# Designing a minibinder against a SLAP domain-containing protein

The starting design is a 91-residue minibinder that sits against a SLAP domain-containing protein from Heyndrickxia, chiefly through its second and third helices and the loop between them. Every structure and every effect on binding here comes from computer prediction, not measurement.

Target sequence: MQNLQFERAWDKTISEKDRERINNVFLKTNSSTNRGIQFTPLWQAVNHKSELLVTTLIQNFSEQTLIFNNRKLLYFKNNKLIAEHIFSIPNLLVERNTSIPWTFIFPVNSVLQQADLLNGYIEMDEKNN

Starting binder: MKKEKILKFNGIKLEVSFRKEFKSLDDLKEFLEKEFEDLEEEGVFVESLIEDILEEIEEFIEENEDEIELGDIRFTAYKSGDKYYISVEID

A model of the two together, with the target as the first chain:
């Protein structure tokens, strides 16, 4: 059974509308046949510093805690690699059978094109997990 | 005649030293983008939060547009206790 969890900063700032939207995505994607780590898209934007913001529901269907210590994430749109970046986020722990929303910030220099950045998806470049 | 709406950020900390005034929604948006950078680093999708704040302000302005003879709108951000406020005044 998967659990939907919100980190403290999310929990304090999220609107009821956005909370309901995330819960609906969670319920639609919470399948007993899923395995491993999934990054289910929620939102994307470009911020005022021209960084690519990719908000995803991180879903850990495994029995091991997911941590981000030198974890490479790839951002694809239509099977084309748009950005990649290595993330170390010591305060982000995704326990077994837990889903949590998170926004990954891809720096400007990690983005391979200047336009058509939205509506993509993340994959983790990790062979064992 | 003044109309006022106060938005309260319960549990959110902003780095606001003293009361600030803004001349437009665009100026306020730029302020919020800078103030919420720390939340972005904590993984929050701040663009949705900013959009919600601006929509609430725009709705307030529209609801009071017919009662206002002056075009000046004053936006103020300030801290009181552990809470942060955005005040919208229409003169």
């Amino acid at each position: 059974m998967q659990n939907l969890q919100f980190e403290r900063a999310w929990d304090k700032t999220i609107s009821e509308k956005d909370r309901e939207r995330i819960n609906n995505v969670f319920l639609k994607t919470n399948s007993s046949t899923n395995r491993g780590i999934q990054f289910t898209p929620l939102w994307q934007a470009v911020n005022h510093k021209s960084e690519l913001l990719v908000t995803t529901l991180i879903q850990n269907f495994s029995e091991q805690t997911l941590i981000f210590n030198n974890r490479k994430l790839l951002y694809f749109k239509n099977n084309k690699l748009i950005a990649e970046h290595i993330f170390s986020i010591p305060n982000l722990l995704v326990e077994r059978n837990t889903s949590i929303p998170w926004t990954f910030i891809f720096p400007v220099n990690s983005v391979l094109q200047q336009a058509d950045l939205l509506n993509g998806y993340i994959e983790m470049d990790e062979k064992n997990n | 005649m003044k109309k006022e709406k106060i938005l309260k950020f319960n549990g959110i900390k902003l780095e606001v030293s003293f009361r600030k005034e803004f001349k437009s929604l665009d100026d306020l948006k730029e302020f919020l983008e800078k103030e919420f950078e720390d939340l972005e680093e904590e993984g929050v999708f701040v663009e949705s939060l900013i959009e919600d704040i601006l929509e609430e302000i725009e709705e307030f302005i529209e609801e009071n547009e017919d009662e206002i003879e002056l075009g000046d709108i004053r936006f103020t951000a300030y801290k009181s206790g552990d809470k942060y406020y955005i005040s919208v005044e229409i003169d």

The loop, binder residues Gly43 to Phe45, lies against target Trp10 and Thr103. Helix 2 reaches target His48, and helix 3 reaches target Asp18. All swaps are in the binder, and each mutant is compared with the parent sequence, the best design up to that point.

## The central loop and its flanks

Glu42 ends helix 2, resting on target Ala9. Does E42D reduce binding?

Result: Yes, predicted binding falls sharply, and no reliable pose emerges. Aspartate keeps the charge but is shorter and less suited to helices, so it may unsettle the entry to the loop.

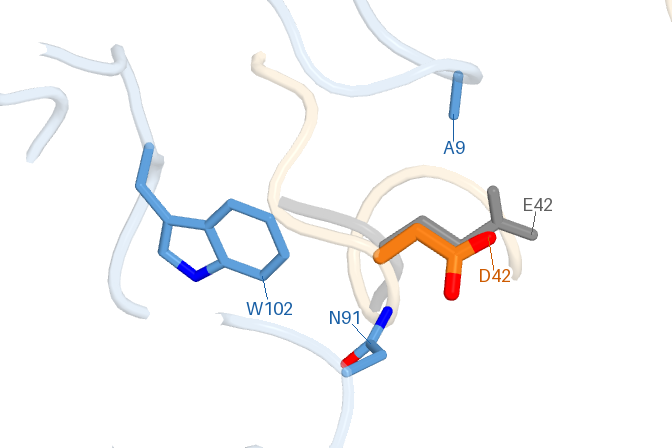
E42D near target Ala9 and Trp102, with the old side chain gray, the new one orange and target residues blue. Only one of the repeated predictions is pictured each time, with dashes for its possible hydrogen bonds; the text follows the consensus of the predictions, so the two can differ.

Gly43 hydrogen-bonds through its backbone to target Trp10 and Thr103. Phe45 lies against target Trp10, Trp43, Ala45 and Thr55, and Glu47 meets that same alanine. Do G43P, F45G and E47Y strengthen or weaken the complex?

Result: They greatly weaken the modelled complex, leaving its arrangement uncertain. Proline lacks a backbone NH and glycine offers no ring for packing, though neither swap is isolated.

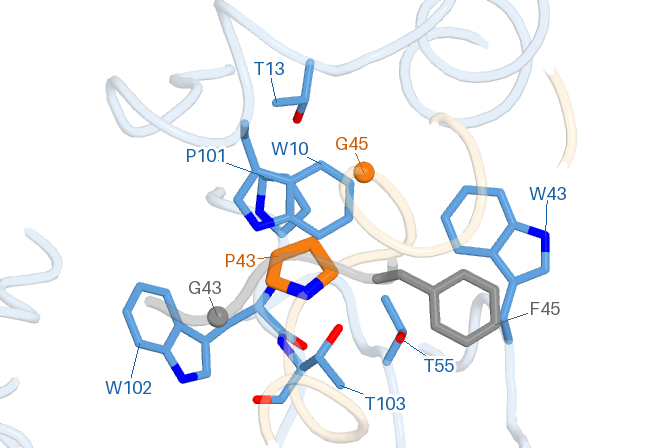
G43P and F45G overlaid on the parent's pose, near target Trp10, Trp43 and Thr103.

Glu33 touches target His48, Val44 touches target Ala9 and Trp10, and Leu49 touches target Thr13. Should we expect E33S, V44Q and L49H to boost binding?

Result: No, expect a steep decline, with no dependable docking. Making two hydrophobic contact residues polar is one possible cause.

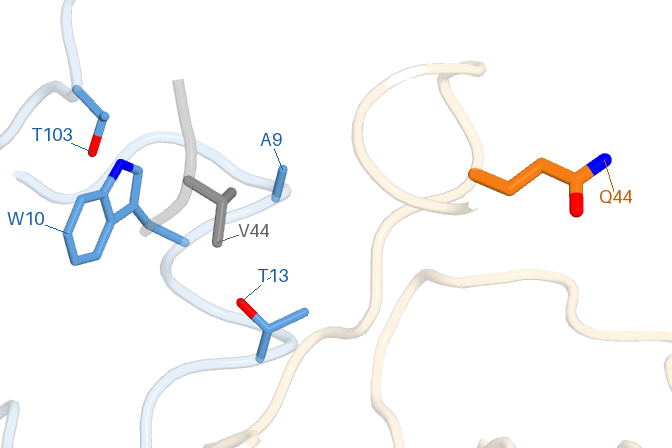
V44Q overlaid on the parent's pose, near target Ala9 and Trp10.

In helix 3, Glu47 rests on target Ala45 and Leu49 on target Thr13, while Leu70 in strand 3 has no stable partner on the target. How does the E47Q, L49I, L70V mutant stack up against the parent sequence?

Result: Ahead in predicted binding, so it becomes the parent. Gln47 keeps its contact, Ile49 only grazes the threonine, and Val70 stays clear. Target His48 trades binder Glu37 for hydrogen bonds from Glu33 and packing from Lys34. Helix 2 may be better seated, but no single swap can take credit.

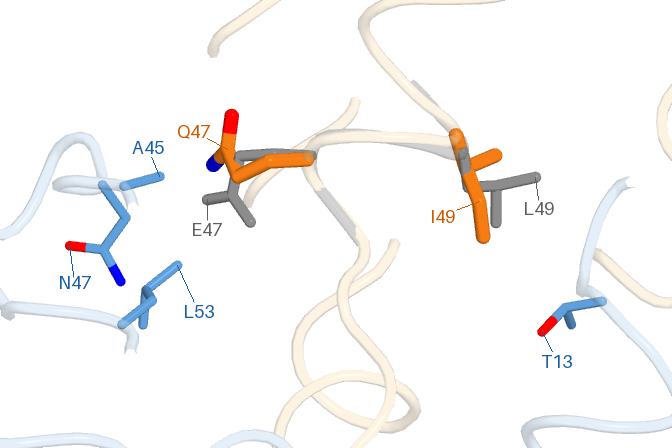
E47Q and L49I near target Thr13, Ala45 and Leu53.

Phe45 covers target Trp10, Trp43, Ala45 and Thr55, and its backbone bonds to target Thr103. What is the verdict on F45N?

Result: Detrimental to predicted binding. Asn45 still reaches both tryptophans and the Thr55 side of the patch, but loses the alanine and the backbone bond. Gln47 picks up target Leu53. A small polar amide probably fills this largely hydrophobic patch less well than a ring.

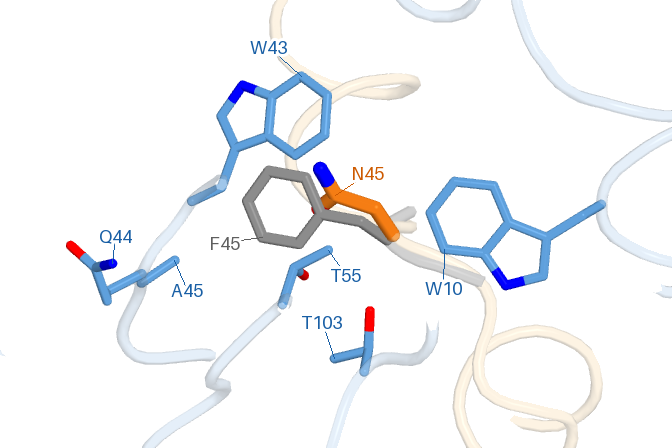
F45N among target Trp10, Trp43, Ala45 and Thr55.

## Helix 2 and the surrounding scaffold

Lys34 leans on target His48. Would K34E outcompete the parent sequence?

Result: Plausibly not; they are predicted to be evenly matched, and the parent stays. Glu34 only brushes the histidine, while Gln47 gains target Leu53. Tolerance of a charge reversal suggests that position 34 is peripheral.

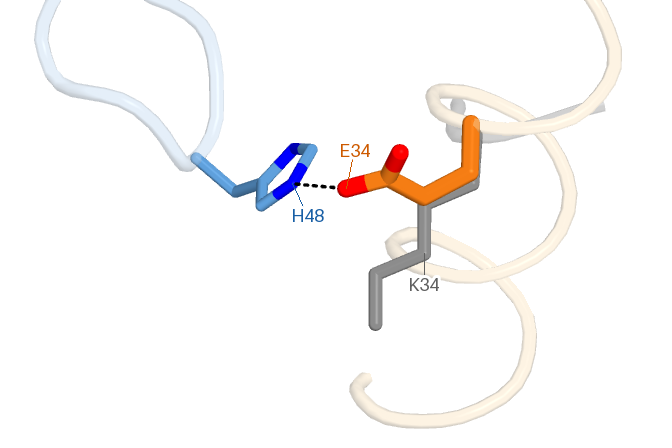
K34E beside target His48.

Phe45 occupies the target's tryptophan patch, whereas Ile57 in helix 3 and Asn64 in a loop make no lasting target contact. Do F45N, I57V and N64E reduce binding?

Result: Yes, the predicted loss is large and the pose unreliable. F45N alone costs less, so the other swaps appear to add harm, though contacts do not show how.

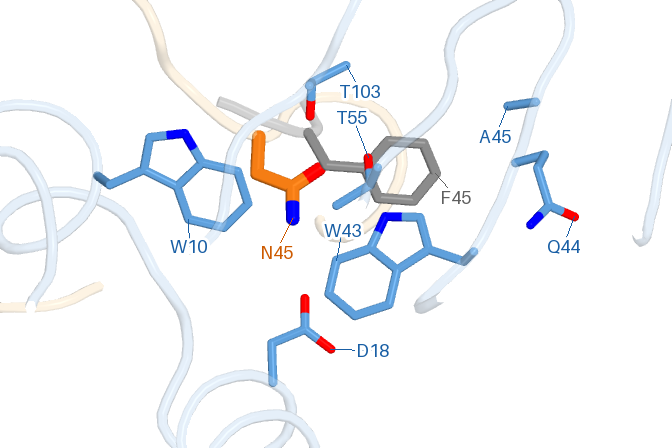
F45N near target Trp10, Trp43 and Thr55.

Val16 and Ile61 lie in loops and Val88 in strand 5, none consistently touching the target. Do V16N, I61D and V88K strengthen or weaken the complex?

Result: They strengthen it in the prediction, and all three carry forward. The new residues also stay off the target, but Gln47 reaches target Leu53, Val70 meets target Thr13, and Asp72 forms a salt bridge with target Lys12. The effect seems indirect, perhaps a shift in the binder's fold.

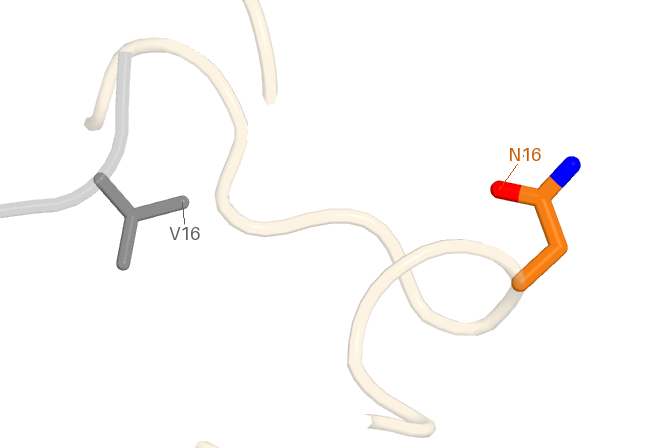
V16N, with the old binder overlaid on the new pose and no target residue close enough to draw.

Glu30 now touches target His48, which Glu33 hydrogen-bonds at both side chain and backbone. Gly43 pairs with the backbone of target Thr103. Should we expect E30H, E33L and G43F to boost binding?

Result: No, expect a severe decline, without a credible pose. Leucine's side chain cannot hydrogen-bond, and phenylalanine may crowd the loop's close approach; either could be responsible.

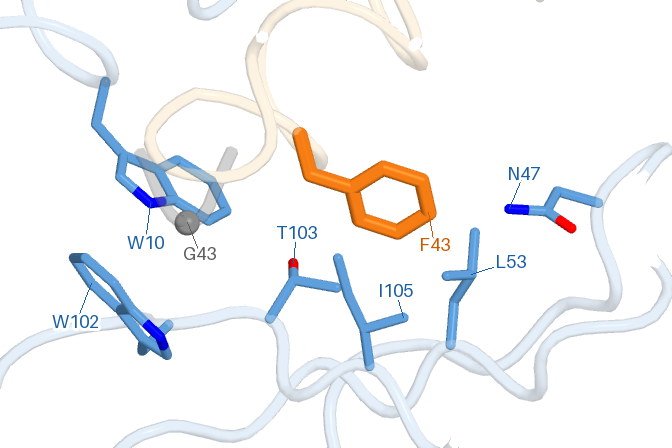
G43F overlaid on the parent's pose, near target Trp10, Trp102 and Thr103.

## Charged and polar edges

Ser48 hydrogen-bonds to target Asp18, Val70 rests on target Thr13, and Asp72 pairs with target Lys12. How does the S48D, V70L, D72N mutant stack up against the parent sequence?

Result: Far behind in predicted binding, with its placement unresolved. Asp48 would face another negative charge, and neutral Asn72 cannot form a salt bridge. Both may contribute.

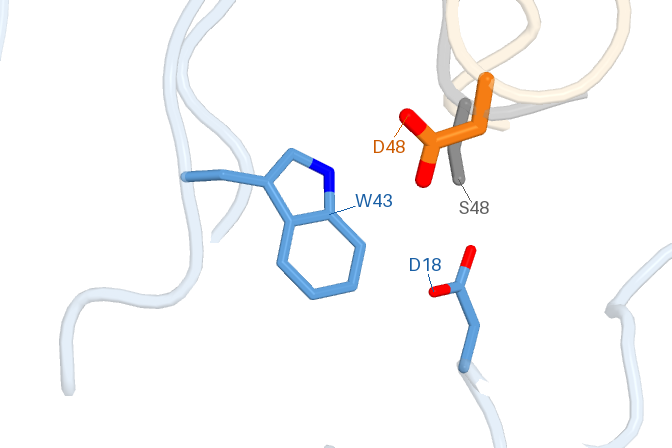
S48D near target Asp18 and Trp43.

Glu40 in helix 2 lies against target Leu53 and Ile105, close to target Glu51. What is the verdict on E40Y?

Result: Beneficial to predicted binding, making this the new parent. Tyr40 keeps both hydrophobic partners, although Phe45 loses touch with target Trp10. The neutral ring probably suits these nonpolar residues while removing repulsion between two glutamates.

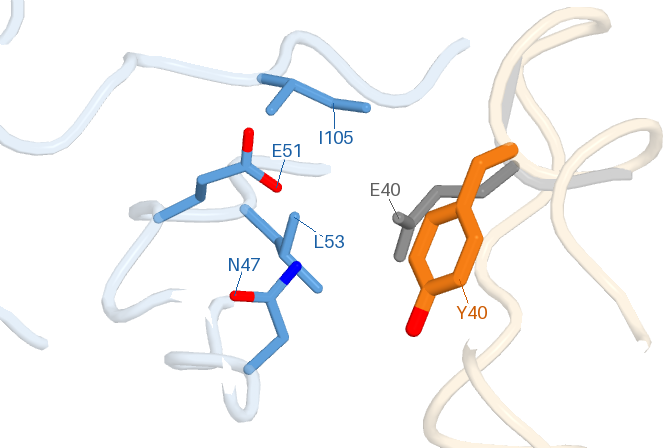
E40Y near target Glu51, Leu53 and Ile105.

Glu33 holds target Asn47 and His48, Ser48 bonds to target Asp18, and Asp52 skims target Ser15 and Lys17. Would the E33S, S48R, D52R mutant outcompete the parent sequence?

Result: No, it would plausibly lose by a wide margin. Arg48 gains a salt bridge to target Asp18, and Arg52 bonds to the backbone of target Thr13 and touches target Ser15. Phe45 and Ile49 also add packing. Yet Ser33 scarcely reaches the histidine, and those lost hydrogen bonds may outweigh the gains.

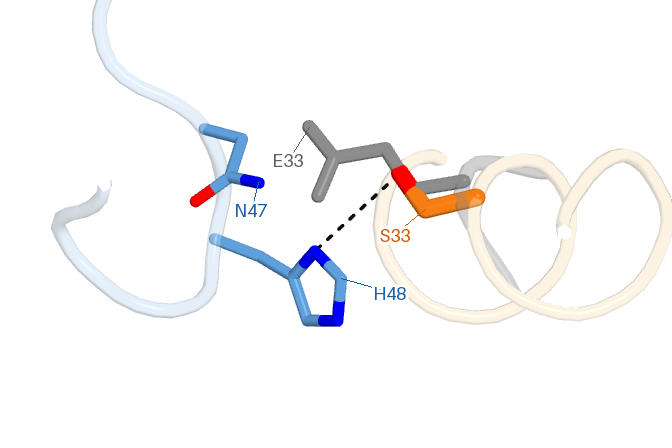
E33S near target Asn47 and His48.

## Around the target's helical face

Glu42 and Val44 both touch target Ala9, Val44 also meets target Trp10, and Glu33 bonds to target His48. Do E33Q, E42Y and V44Y reduce binding?

Result: Yes, drastically in the prediction, which finds no convincing pose. Two bulky rings may not fit here, though the change at position 33 could matter too.

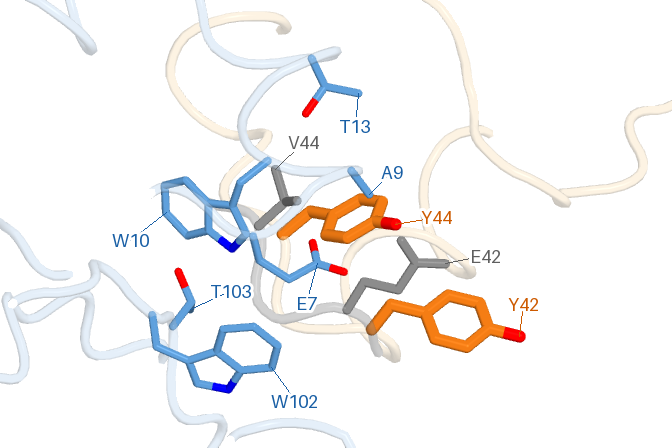
E42Y and V44Y near target Ala9 and Trp10.

Glu30 rests on target His48, Val44 sits on target Ala9 and Trp10, and Ile49 grazes target Thr13. Do E30F, V44T and I49E strengthen or weaken the complex?

Result: They weaken the computed complex severely, and its geometry becomes uncertain. Threonine keeps valine's shape, so added polarity at 44 or 49 is one suspect; E30F cannot be excluded.

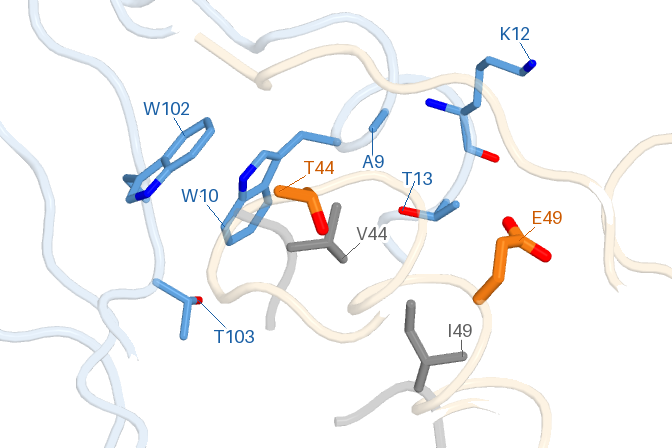
V44T and I49E overlaid on the parent's pose, near target Ala9, Trp10 and Thr13.

Asp72, in a loop, forms a salt bridge with target Lys12. Should we expect D72L to boost binding?

Result: No, expect a decline. Leu72 makes no sustained target contact, which suggests that the charge pair is what makes this position useful.

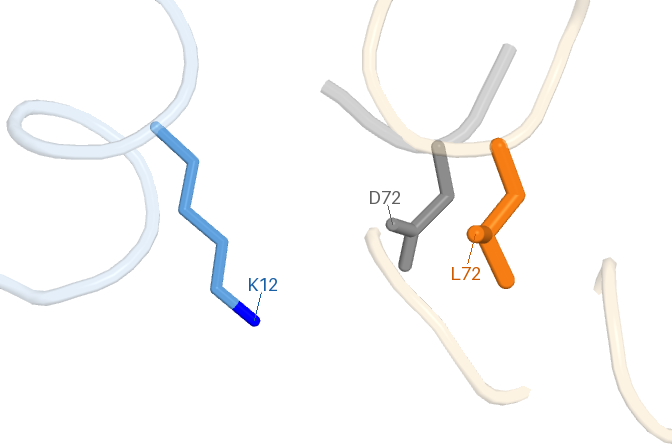
D72L beside target Lys12.

Tyr40 covers target Leu53 and Ile105, Val44 meets target Ala9 and Trp10, and Phe45 lies on target Trp43, Ala45 and Thr55. How does the Y40E, V44I, F45D mutant stack up against the parent sequence?

Result: Far behind in predicted binding, with no trustworthy pose. Y40E undoes a favorable swap and F45D puts charge on a hydrophobic patch, so the mild V44I cannot be judged separately.

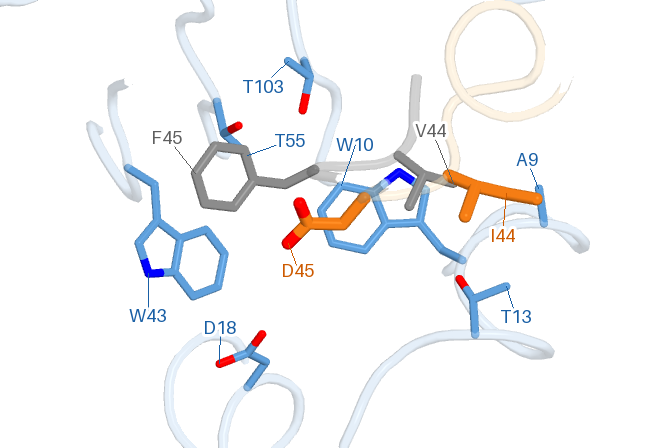
V44I and F45D overlaid on the parent's pose, near target Trp10, Trp43 and Thr55.

## What this target wants

The best design carries V16N, E40Y, E47Q, L49I, I61D, L70V and V88K. It is predicted to bind far better than the start, with a confidently modelled interface.

Final binder: MKKEKILKFNGIKLENSFRKEFKSLDDLKEFLEKEFEDLYEEGVFVQSIIEDILEEIEEFDEENEDEIEVGDIRFTAYKSGDKYYISKEID

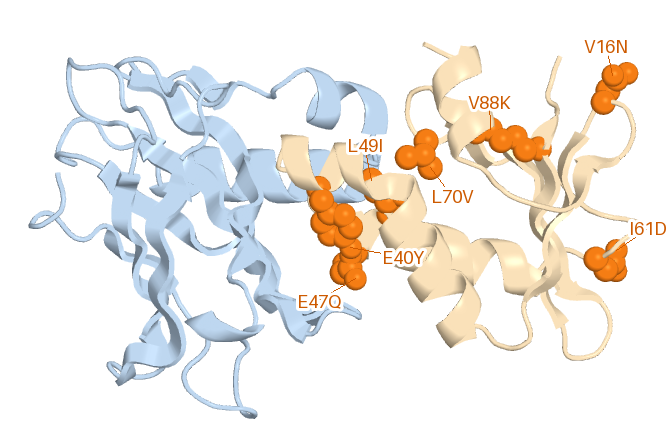
The final complex, with the target pale blue, the binder pale orange and side chains that differ from the start as orange spheres.

Single swaps give the clearest lessons. The predictions favor aromatic side chains at binder position 40, over target Leu53 and Ile105, and at 45, over target Trp43, Ala45 and Thr55. They favor glutamate over aspartate at 42, and an acid at 72 facing target Lys12. Position 34 tolerates either charge.

Combined swaps suggest, less firmly, keeping Gly43 for backbone bonding to target Thr103, a compact hydrophobic Val44 against target Ala9 and Trp10, Glu33 for hydrogen bonds to target His48, and Ser48 opposite target Asp18. The predictions argue against bulk at positions 43 and 44, polar groups on the hydrophobic patches, and acids beside target Glu51 or Asp18.